Fitting a minibinder to the loops of Legionella CheD

How does a small helical protein grip a surface made mostly of loops, where greasy side chains sit among positive charges and exposed backbone groups? That is the problem posed by this site on the probable chemoreceptor glutamine deamidase CheD from Legionella. A binder has to cover the nonpolar patches while offering partners to the polar groups it pulls out of water.

The target sequence: MSIKQVHINMADLQVARCPDELICIGLGSCIGLVLYDPRQKIGGIAHVMLPNSRNVDTITHPGKFANTALPELLKKMRAKGAKLEEIQALVFGGANMFPQRGNPERSIGKSNAEAVLYELKLANIPVLGCDIGGHSGRSIYFDTCRGQVKLKKSKESIEKRYVFKGKVR

The starting binder, 64 residues long: NNYISLEELLDILDWLKRKKKRYERMLKEAIKNGDSEERIRELEKKVKDAEEDIIDLEEYIKSQ

A model of the two together, with the target as the first chain:
């Protein structure tokens, strides 16, 4: 039976289980927020663009903001049978893609990364690893059976692998 | 060649402008409520920082 590849576009979020693969291409200043229940082999990715929704009147895409993306991802994962106490996270992206005219400490990429990590801390979700910041675009390929994320950076021909803890099959 | 599309840049710009407006409202309320001088100065800095970020991004967009 074929493996379905689920692509997560900007501001979107999706969940899937083994044997499907979740793919997020072209993370610049955005964050790829990856969640996994290794026992149930249920995964999710949100492609987060902006740190929070507090400045926005109407929210049509909960995946767009860190503070709305995490709750929605958790809701969809739990609806598939994931258990909150089993969920682990990986965080990718948050590059500074602008020419250096502003204050780098206020870059949108840095703000996005900080917001996502803050939301994960509030939810008591362990972050097992991250690859954030810098100036390189990132793409991630998440194998839900193996609990493995392959990371490709646009300016570095290096592939890296991140593996969620626990029993993954 | 850039990783950020014009659509994404305009979304960020809109978000920054809304952030500035929110801090401006908070500043007005803080003054009205007689909040501490430290709190008021903090909010004034947030408004100024947001304005700087907006100007920088607008200049970047124009250079494209």
């Amino acid at each position: 039976m074929s493996i379905k590849q689920v692509h997560i576009n900007m501001a979107d979020l999706q969940v899937a289980r083994c044997p499907d693969e979740l793919i997020c291409i072209g993370l610049g200043s955005c964050i790829g927020l990856v969640l996994y229940d290794p026992r149930q082999k249920i995964g999710g990715i949100a492609h987060v663009m902006l740190p929070n929704s507090r400045n926005v009147d109407t929210i049509t895409h909960p995946g767009k903001f860190a503070n709305t993306a995490l709750p929605e991802l958790l809701k969809k994962m739990r609806a598939k049978g994931a258990k909150l106490e089993e969920i682990q996270a990986l965080v990718f992206g948050g590059a500074n893609m602008f020419p250096q005219r502003g204050n780098p400490e206020r870059s949108i990429g840095k703000s996005n990364a900080e917001a996502v990590l803050y939301e994960l801390k509030l939810a008591n979700i362990p972050v097992l690893g991250c690859d954030i910041g810098g100036h390189s675009g990132r793409s991630i390929y998440f194998d839900t059976c193996r609990g493995q994320v392959k990371l490709k950076k646009s300016k570095e021909s290096i592939e890296k692998r991140y593996v969620f803890k626990g029993k993954v099959r | 060649n850039n990783y950020i599309s014009l659509e994404e840049l305009l979304d960020i710009l809109d978000w920054l402008k809304r952030k500035k407006k929110r801090y401006e409202r908070m500043l007005k309320e803080a003054i009205k409520n007689g909040d501490s001088e430290e709190r008021i100065r903090e909010l004034e800095k947030k408004v100024k920082d947001a304005e700087e970020d907006i100007i920088d991004l607008e200049e970047y967009i124009k250079s494209q």

All structures here are computed, and every statement about binding is a prediction drawn from a modeled interface, not a measurement.

The binder has a short N-terminal loop and two helices. Its Ile4, Leu9, Leu57 and Tyr60 gather around target Phe98. On the first helix, Trp15 lies against target Leu50, Pro51 and Ile108, while on the second, Asp49, Glu52 and Asp53 form salt bridges with target Arg106. Substitutions are always in the binder, and each variant is compared with its parent, the best design so far.

Variant 1. With W15F, R22Y and D56N, predicted affinity decreases. On the first helix, Phe15 keeps the nonpolar contacts of tryptophan but has no ring NH, and the hydrogen bond to the backbone of target Asn52 disappears. Tyr22 still rests on target Arg54, and Asn56, on the second helix, still meets target Gly102. The missing bond is a plausible cause, though the three changes cannot be separated here.

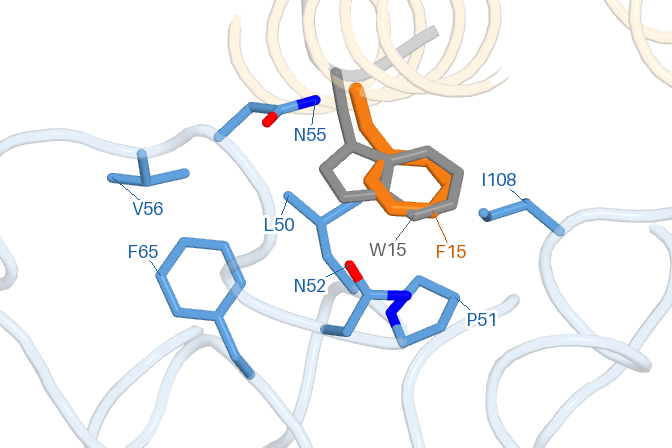
W15F beside target Leu50, Pro51, Asn52 and Ile108, with the old side chain in gray, the new one in orange and target residues in blue. The close-ups each come from a single predicted structure, whose polar contacts are dashed; a bond that most other predictions lack is treated as absent in the text.

Variant 2. Combining Y3H, I4R and E52Q is expected to give a weaker binder. In the parent's loop, Tyr3 touches target Gly26, Gly28, Met97 and Gly137, and Ile4 touches target Met97 and Phe98. Neither replacement holds a lasting contact. Neutral Gln52 also gives up a salt bridge to target Arg106, so lost packing and lost charge pairing may both contribute.

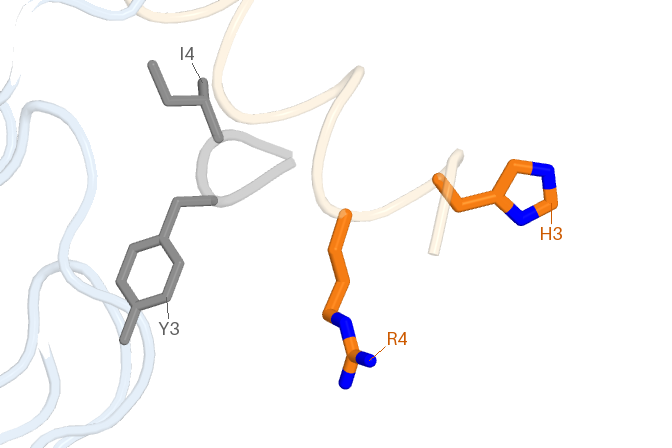
Y3H and I4R, with the old binder laid onto the new pose and no target residue near enough to draw.

Variant 3. Y3H, D56N and Y60F together increase predicted affinity. His3 again loses the tyrosine's contacts, but neighboring Asn2 now settles on target Met97. On the second helix, Asn56 stays against target Gly102, and Phe60 keeps target Phe98 while also reaching target Arg101. A ring without its hydroxyl may fit more comfortably here, although no single substitution can claim the gain. This variant becomes the parent.

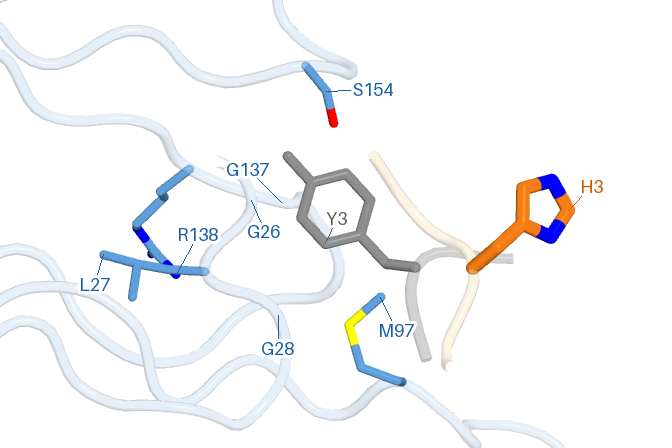
Y3H with target Gly26, Gly28, Met97, Gly137 and Ser154.

Variant 4. W15R and D49W lower predicted affinity sharply. The variant has no reliable bound arrangement, so only the old contacts offer clues. Arg15 puts a charge where an aromatic ring covered target Leu50, Pro51 and Ile108, and Trp49 removes an acid paired with target Arg106. Either could be costly.

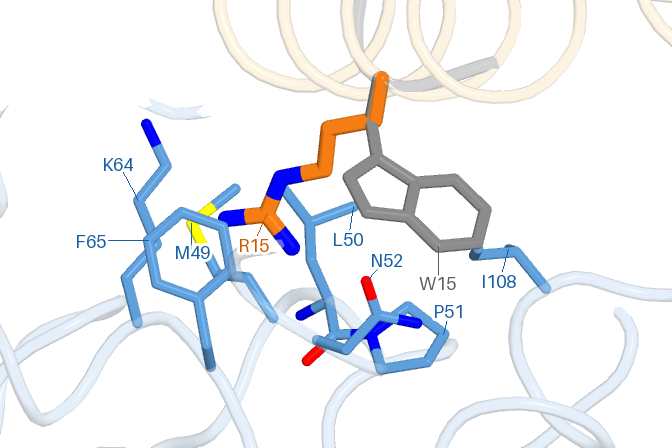
W15R laid onto the parent's pose, among target Leu50, Pro51, Asn52 and Ile108.

Variant 5. The design carrying R22Y and E52F is expected to be a much weaker binder. In the parent, Arg22 lies against target Arg54 and Asn55, and Glu52 pairs with target Arg106. Phenylalanine cannot supply that salt bridge, which may be part of the trouble, but the model cannot place this variant with enough certainty to show what either ring does.

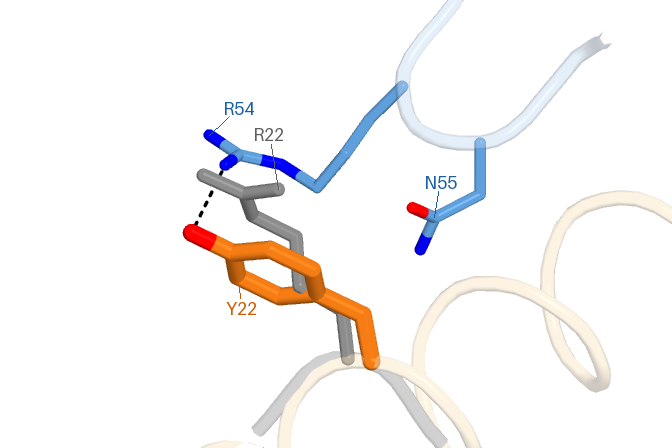
R22Y with target Arg54 and Asn55.

Variant 6. N2Q and D11W bring a large decrease in predicted affinity. In the loop, the longer Gln2 keeps its contact with target Met97 but loses a hydrogen bond to target Ser154. On the first helix, Trp11 trades a salt bridge with target Lys64 for packing against that lysine and target Met49. Target Arg101 also switches from binder Phe60 to Asn56. The lost polar contacts or the bulk of tryptophan could be responsible.

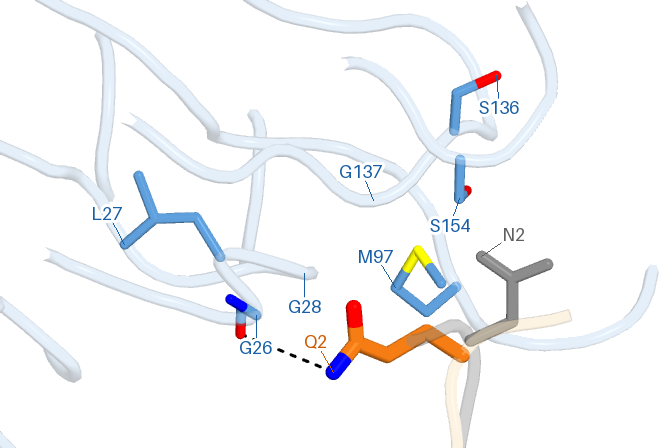
N2Q near target Met97, Gly137 and Ser154.

Variant 7. With K19E alone, predicted affinity increases. Lys19, on the first helix, has no stable partner, whereas Glu19 forms a salt bridge with target Arg54 and a hydrogen bond with target Asn55. Binder Trp15 also gains packing and a backbone hydrogen bond with that asparagine, and binder Glu8 bonds to target Ser29. An acid probably suits this arginine-bearing loop better than another positive charge. K19E is carried forward.

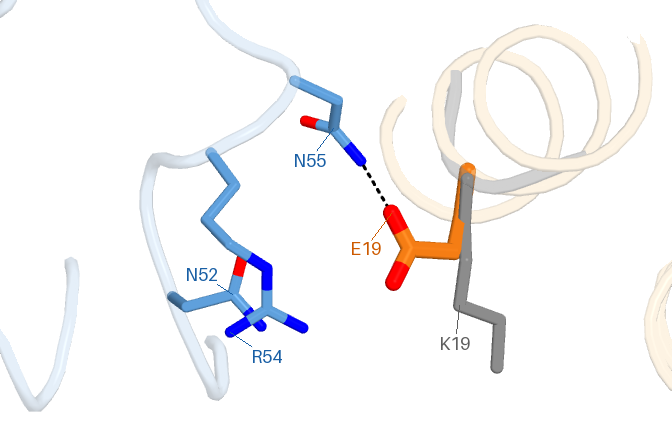
K19E with target Asn52, Arg54 and Asn55.

Variant 8. D53P is expected to weaken binding. Asp53 forms a salt bridge with target Arg106, which proline only grazes. Proline also lacks the backbone NH that a helix relies on, and this may explain why the binder shifts on the target. Some new contacts appear, including binder Ile4 against target Met10, but Ile4 leaves target Phe98 and binder Asn2 loses target Met97 and Ser154.

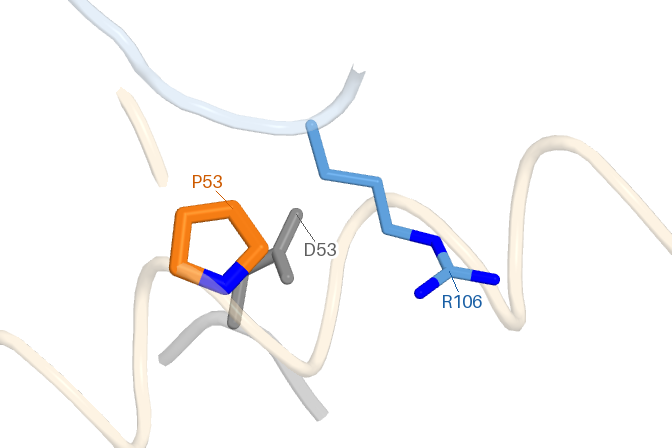
D53P beside target Arg106.

Variant 9. After I4Q, predicted affinity is about unchanged. The loop gives up isoleucine's contact with target Phe98, while Gln4 leans on target Met97 and hydrogen bonds to target Ser29. Binder Glu8 loses its own bond to that serine, so the gains and losses may simply cancel. The parent keeps Ile4.

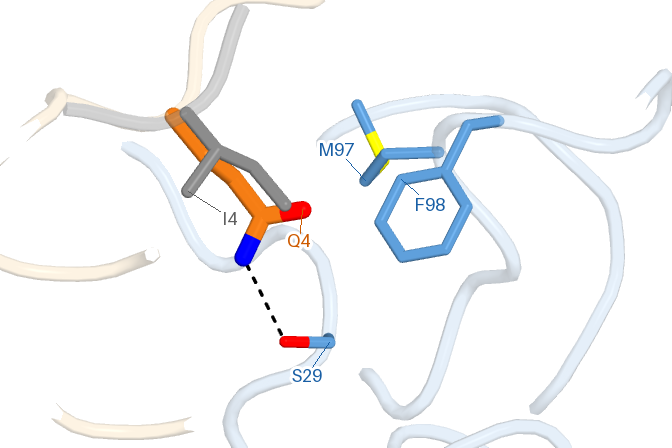
I4Q with target Ser29, Met97 and Phe98.

Variant 10. Predicted affinity falls steeply with E8L, W15L and R22W, all on the first helix. No dependable model of the complex emerges. In the parent, Glu8 bonds to target Ser29 and Trp15 to the backbone of target Asn52, and a leucine side chain can do neither. Trp22 adds bulk at a position facing target Arg54. Any of these might contribute.

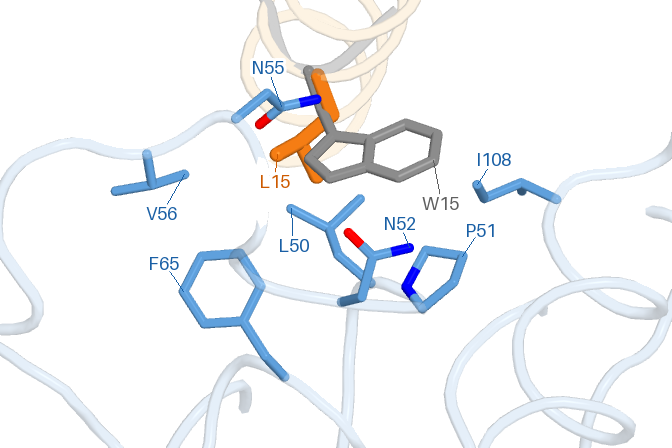
W15L laid onto the parent's pose, with target Leu50, Pro51, Asn52, Asn55 and Ile108.

Variant 11. N2M, I12F and W15Y yield what is expected to be a weaker binder. Met2 spreads over more of the target but forfeits hydrogen bonds to target Ser154 and the Gly137 backbone. Phe12 touches target Leu50 as well as Ile108. Tyr15 stays on the nonpolar patch but loses target Asn52 and Asn55. Binder Glu8 and Glu19 lose hydrogen bonds too, and the added packing apparently does not compensate.

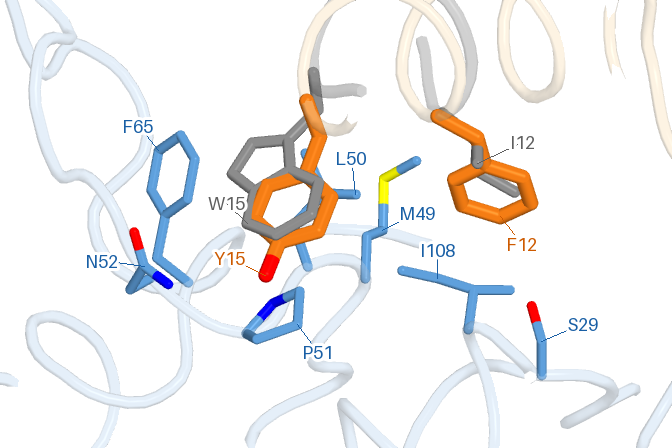
W15Y and I12F among target Met49, Leu50, Pro51, Asn52 and Ile108.

Variant 12. On its own, W15F decreases predicted affinity. Phenylalanine still covers target Leu50, Pro51 and Ile108, but the links to target Asn52 and Asn55 vanish. Binder Glu19 also releases target Asn55, and binder Asn2 releases target Met97 and Ser154. This isolated change suggests that an aromatic ring is not enough: the size and NH of tryptophan's indole both seem to suit the site.

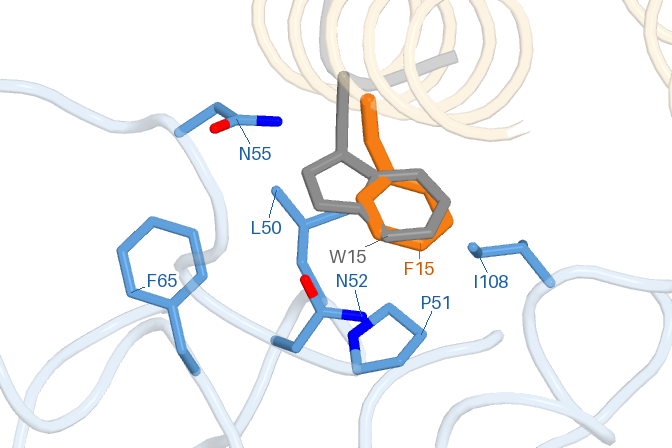
W15F with target Leu50, Pro51, Asn52, Asn55 and Ile108.

Variant 13. The design carrying L6M and D11I is expected to be a stronger binder. Both sit on the first helix, where position 6 makes no lasting target contact before or after. Ile11 gives up the salt bridge to target Lys64 but stays against target Met49, and binder Arg22 gains contact with target Asn55. A compact nonpolar side chain may be a better neighbor for methionine than aspartate is, though an indirect effect of Met6 is possible. Both substitutions join the parent.

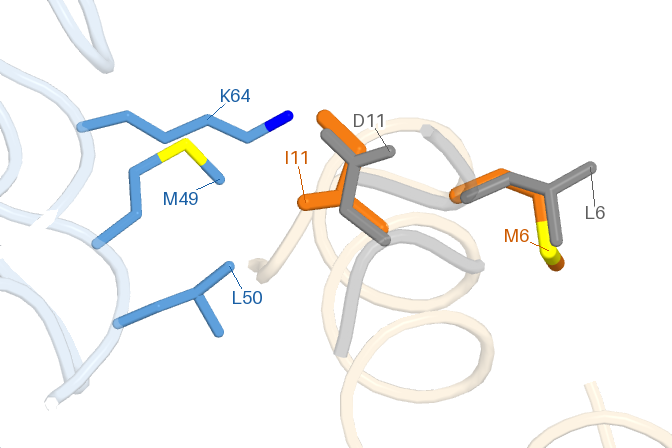
D11I and L6M with target Met49, Leu50 and Lys64.

Variant 14. S5G, R18M and E19D decrease predicted affinity. Gly5, in the loop, loses a glancing contact with target Met10, while Met18 rests on target Asn55 as arginine did. Asp19 keeps the negative charge but is one carbon shorter, and its hydrogen bond to that asparagine is gone, as is one from binder Trp15. Reach may therefore matter. A new salt bridge between binder Glu59 and target Arg101 does not rescue the variant.

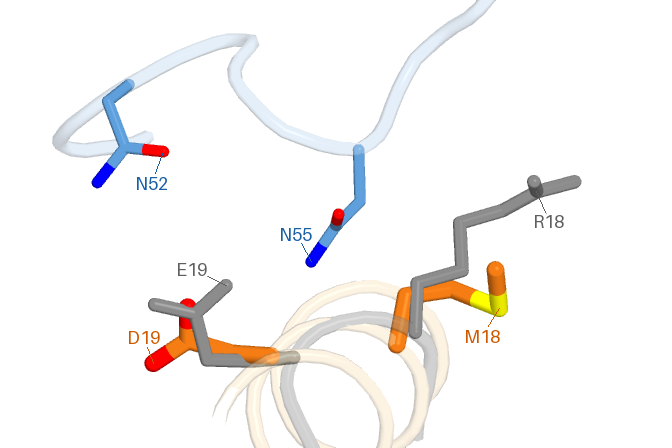
E19D and R18M beside target Asn52 and Asn55.

Variant 15. R22Y alone is expected to make a weaker binder. It removes a positive charge close to target Arg54, which looks helpful on paper, and tyrosine keeps the contacts with target Arg54 and Asn55. However, binder Trp15 loses its packing and hydrogen bonds with that asparagine. Arg22 may help hold the target loop where the tryptophan can engage it.

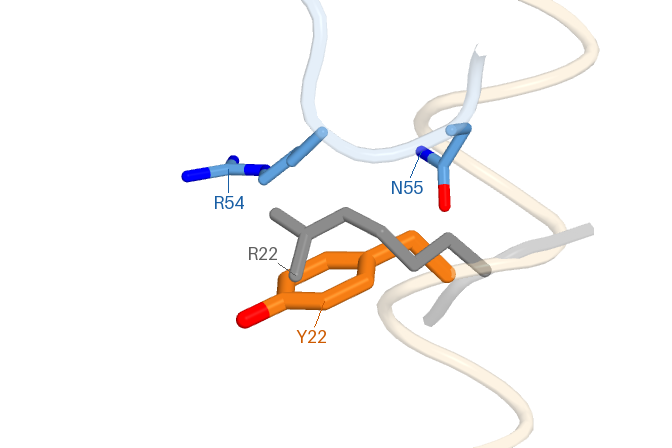
R22Y next to target Arg54 and Asn55.

Variant 16. When W15F and R22Y are paired, predicted affinity decreases. Tyr22 preserves the arginine's packing, while Phe15 keeps the nonpolar patch and loses target Asn52 and Asn55. The latter now hydrogen bonds to binder Arg25 and the Arg18 backbone, and no longer to binder Glu19. These new bonds seem a poor exchange for the network around tryptophan.

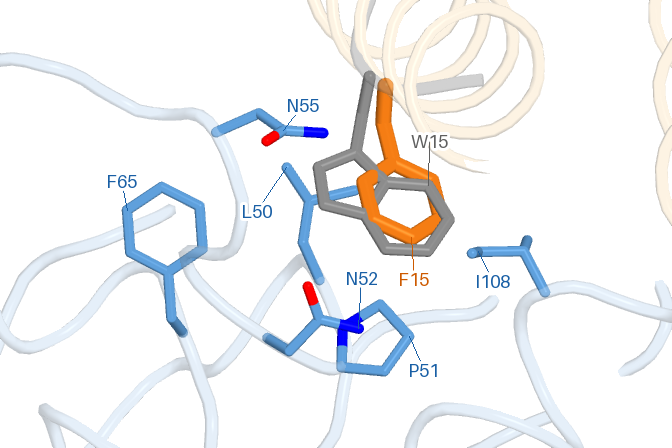
W15F among target Leu50, Pro51, Asn52, Asn55, Phe65 and Ile108.

Variant 17. With I4M, E8I and E52W, the design is expected to bind more weakly. Met4 keeps the contact with target Phe98. Ile8 still touches target Met10 and Met49 but cannot bond to target Ser29. Trp52 exchanges the salt bridge with target Arg106 for packing against target Arg101 and Gly102. Binder Asn56 gains hydrogen bonds nearby, but losing the two glutamates plausibly costs more.

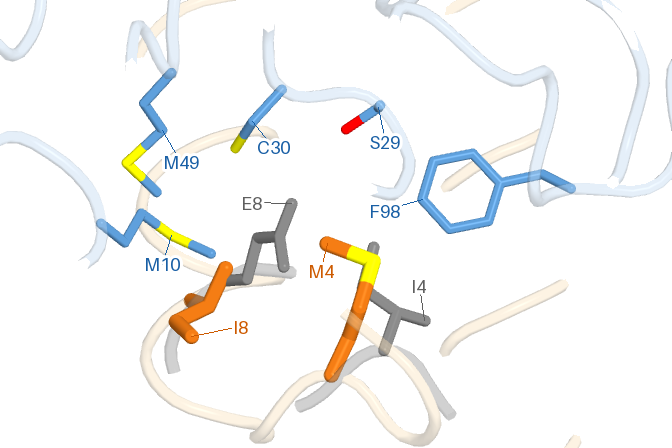
E8I and I4M with target Met10, Ser29, Cys30, Met49 and Phe98.

The best design overall is variant 13, which carries Y3H, L6M, D11I, K19E, D56N and Y60F. It is expected to be a much stronger binder than the starting design, and its interface is modeled with confidence.

The final sequence: NNHISMEELLIILDWLKREKKRYERMLKEAIKNGDSEERIRELEKKVKDAEEDIINLEEFIKSQ

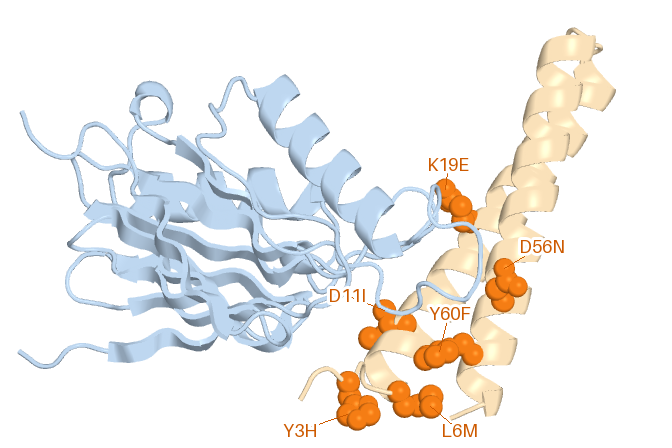
The whole final complex, with the target in pale blue, the binder in pale orange and the side chains that differ from the start as orange spheres.

So what does this target want? The predictions favor tryptophan at binder position 15, where it covers target Leu50, Pro51 and Ile108 and hydrogen bonds to target Asn52 and Asn55. Every variant that replaces it has lower predicted affinity. Along the same helix, they favor glutamate at 19 and arginine at 22. Glu19 keeps its bond to target Asn55 in the final model, although its salt bridge to target Arg54 does not persist.

Around target Met10 and Met49, the favored design has Glu8, which both packs and bonds to target Ser29, and the compact, nonpolar Ile11. Binder Ile12 meets target Ile108, and nonpolar side chains at binder positions 4, 9 and 60 surround target Phe98, with glutamine also tolerated at 4. Binder Asn2 supplies hydrogen bonds to target Gly137 and Ser154, while acids at binder positions 49, 52 and 53 engage target Arg106. Most of these preferences rest on combined substitutions or modeled contacts alone, so they are less certain.

The predictions argue against proline in the second helix, bulky aromatics in place of the interface acids, and giving up hydrogen bonds to the target's loops in return for more nonpolar contact.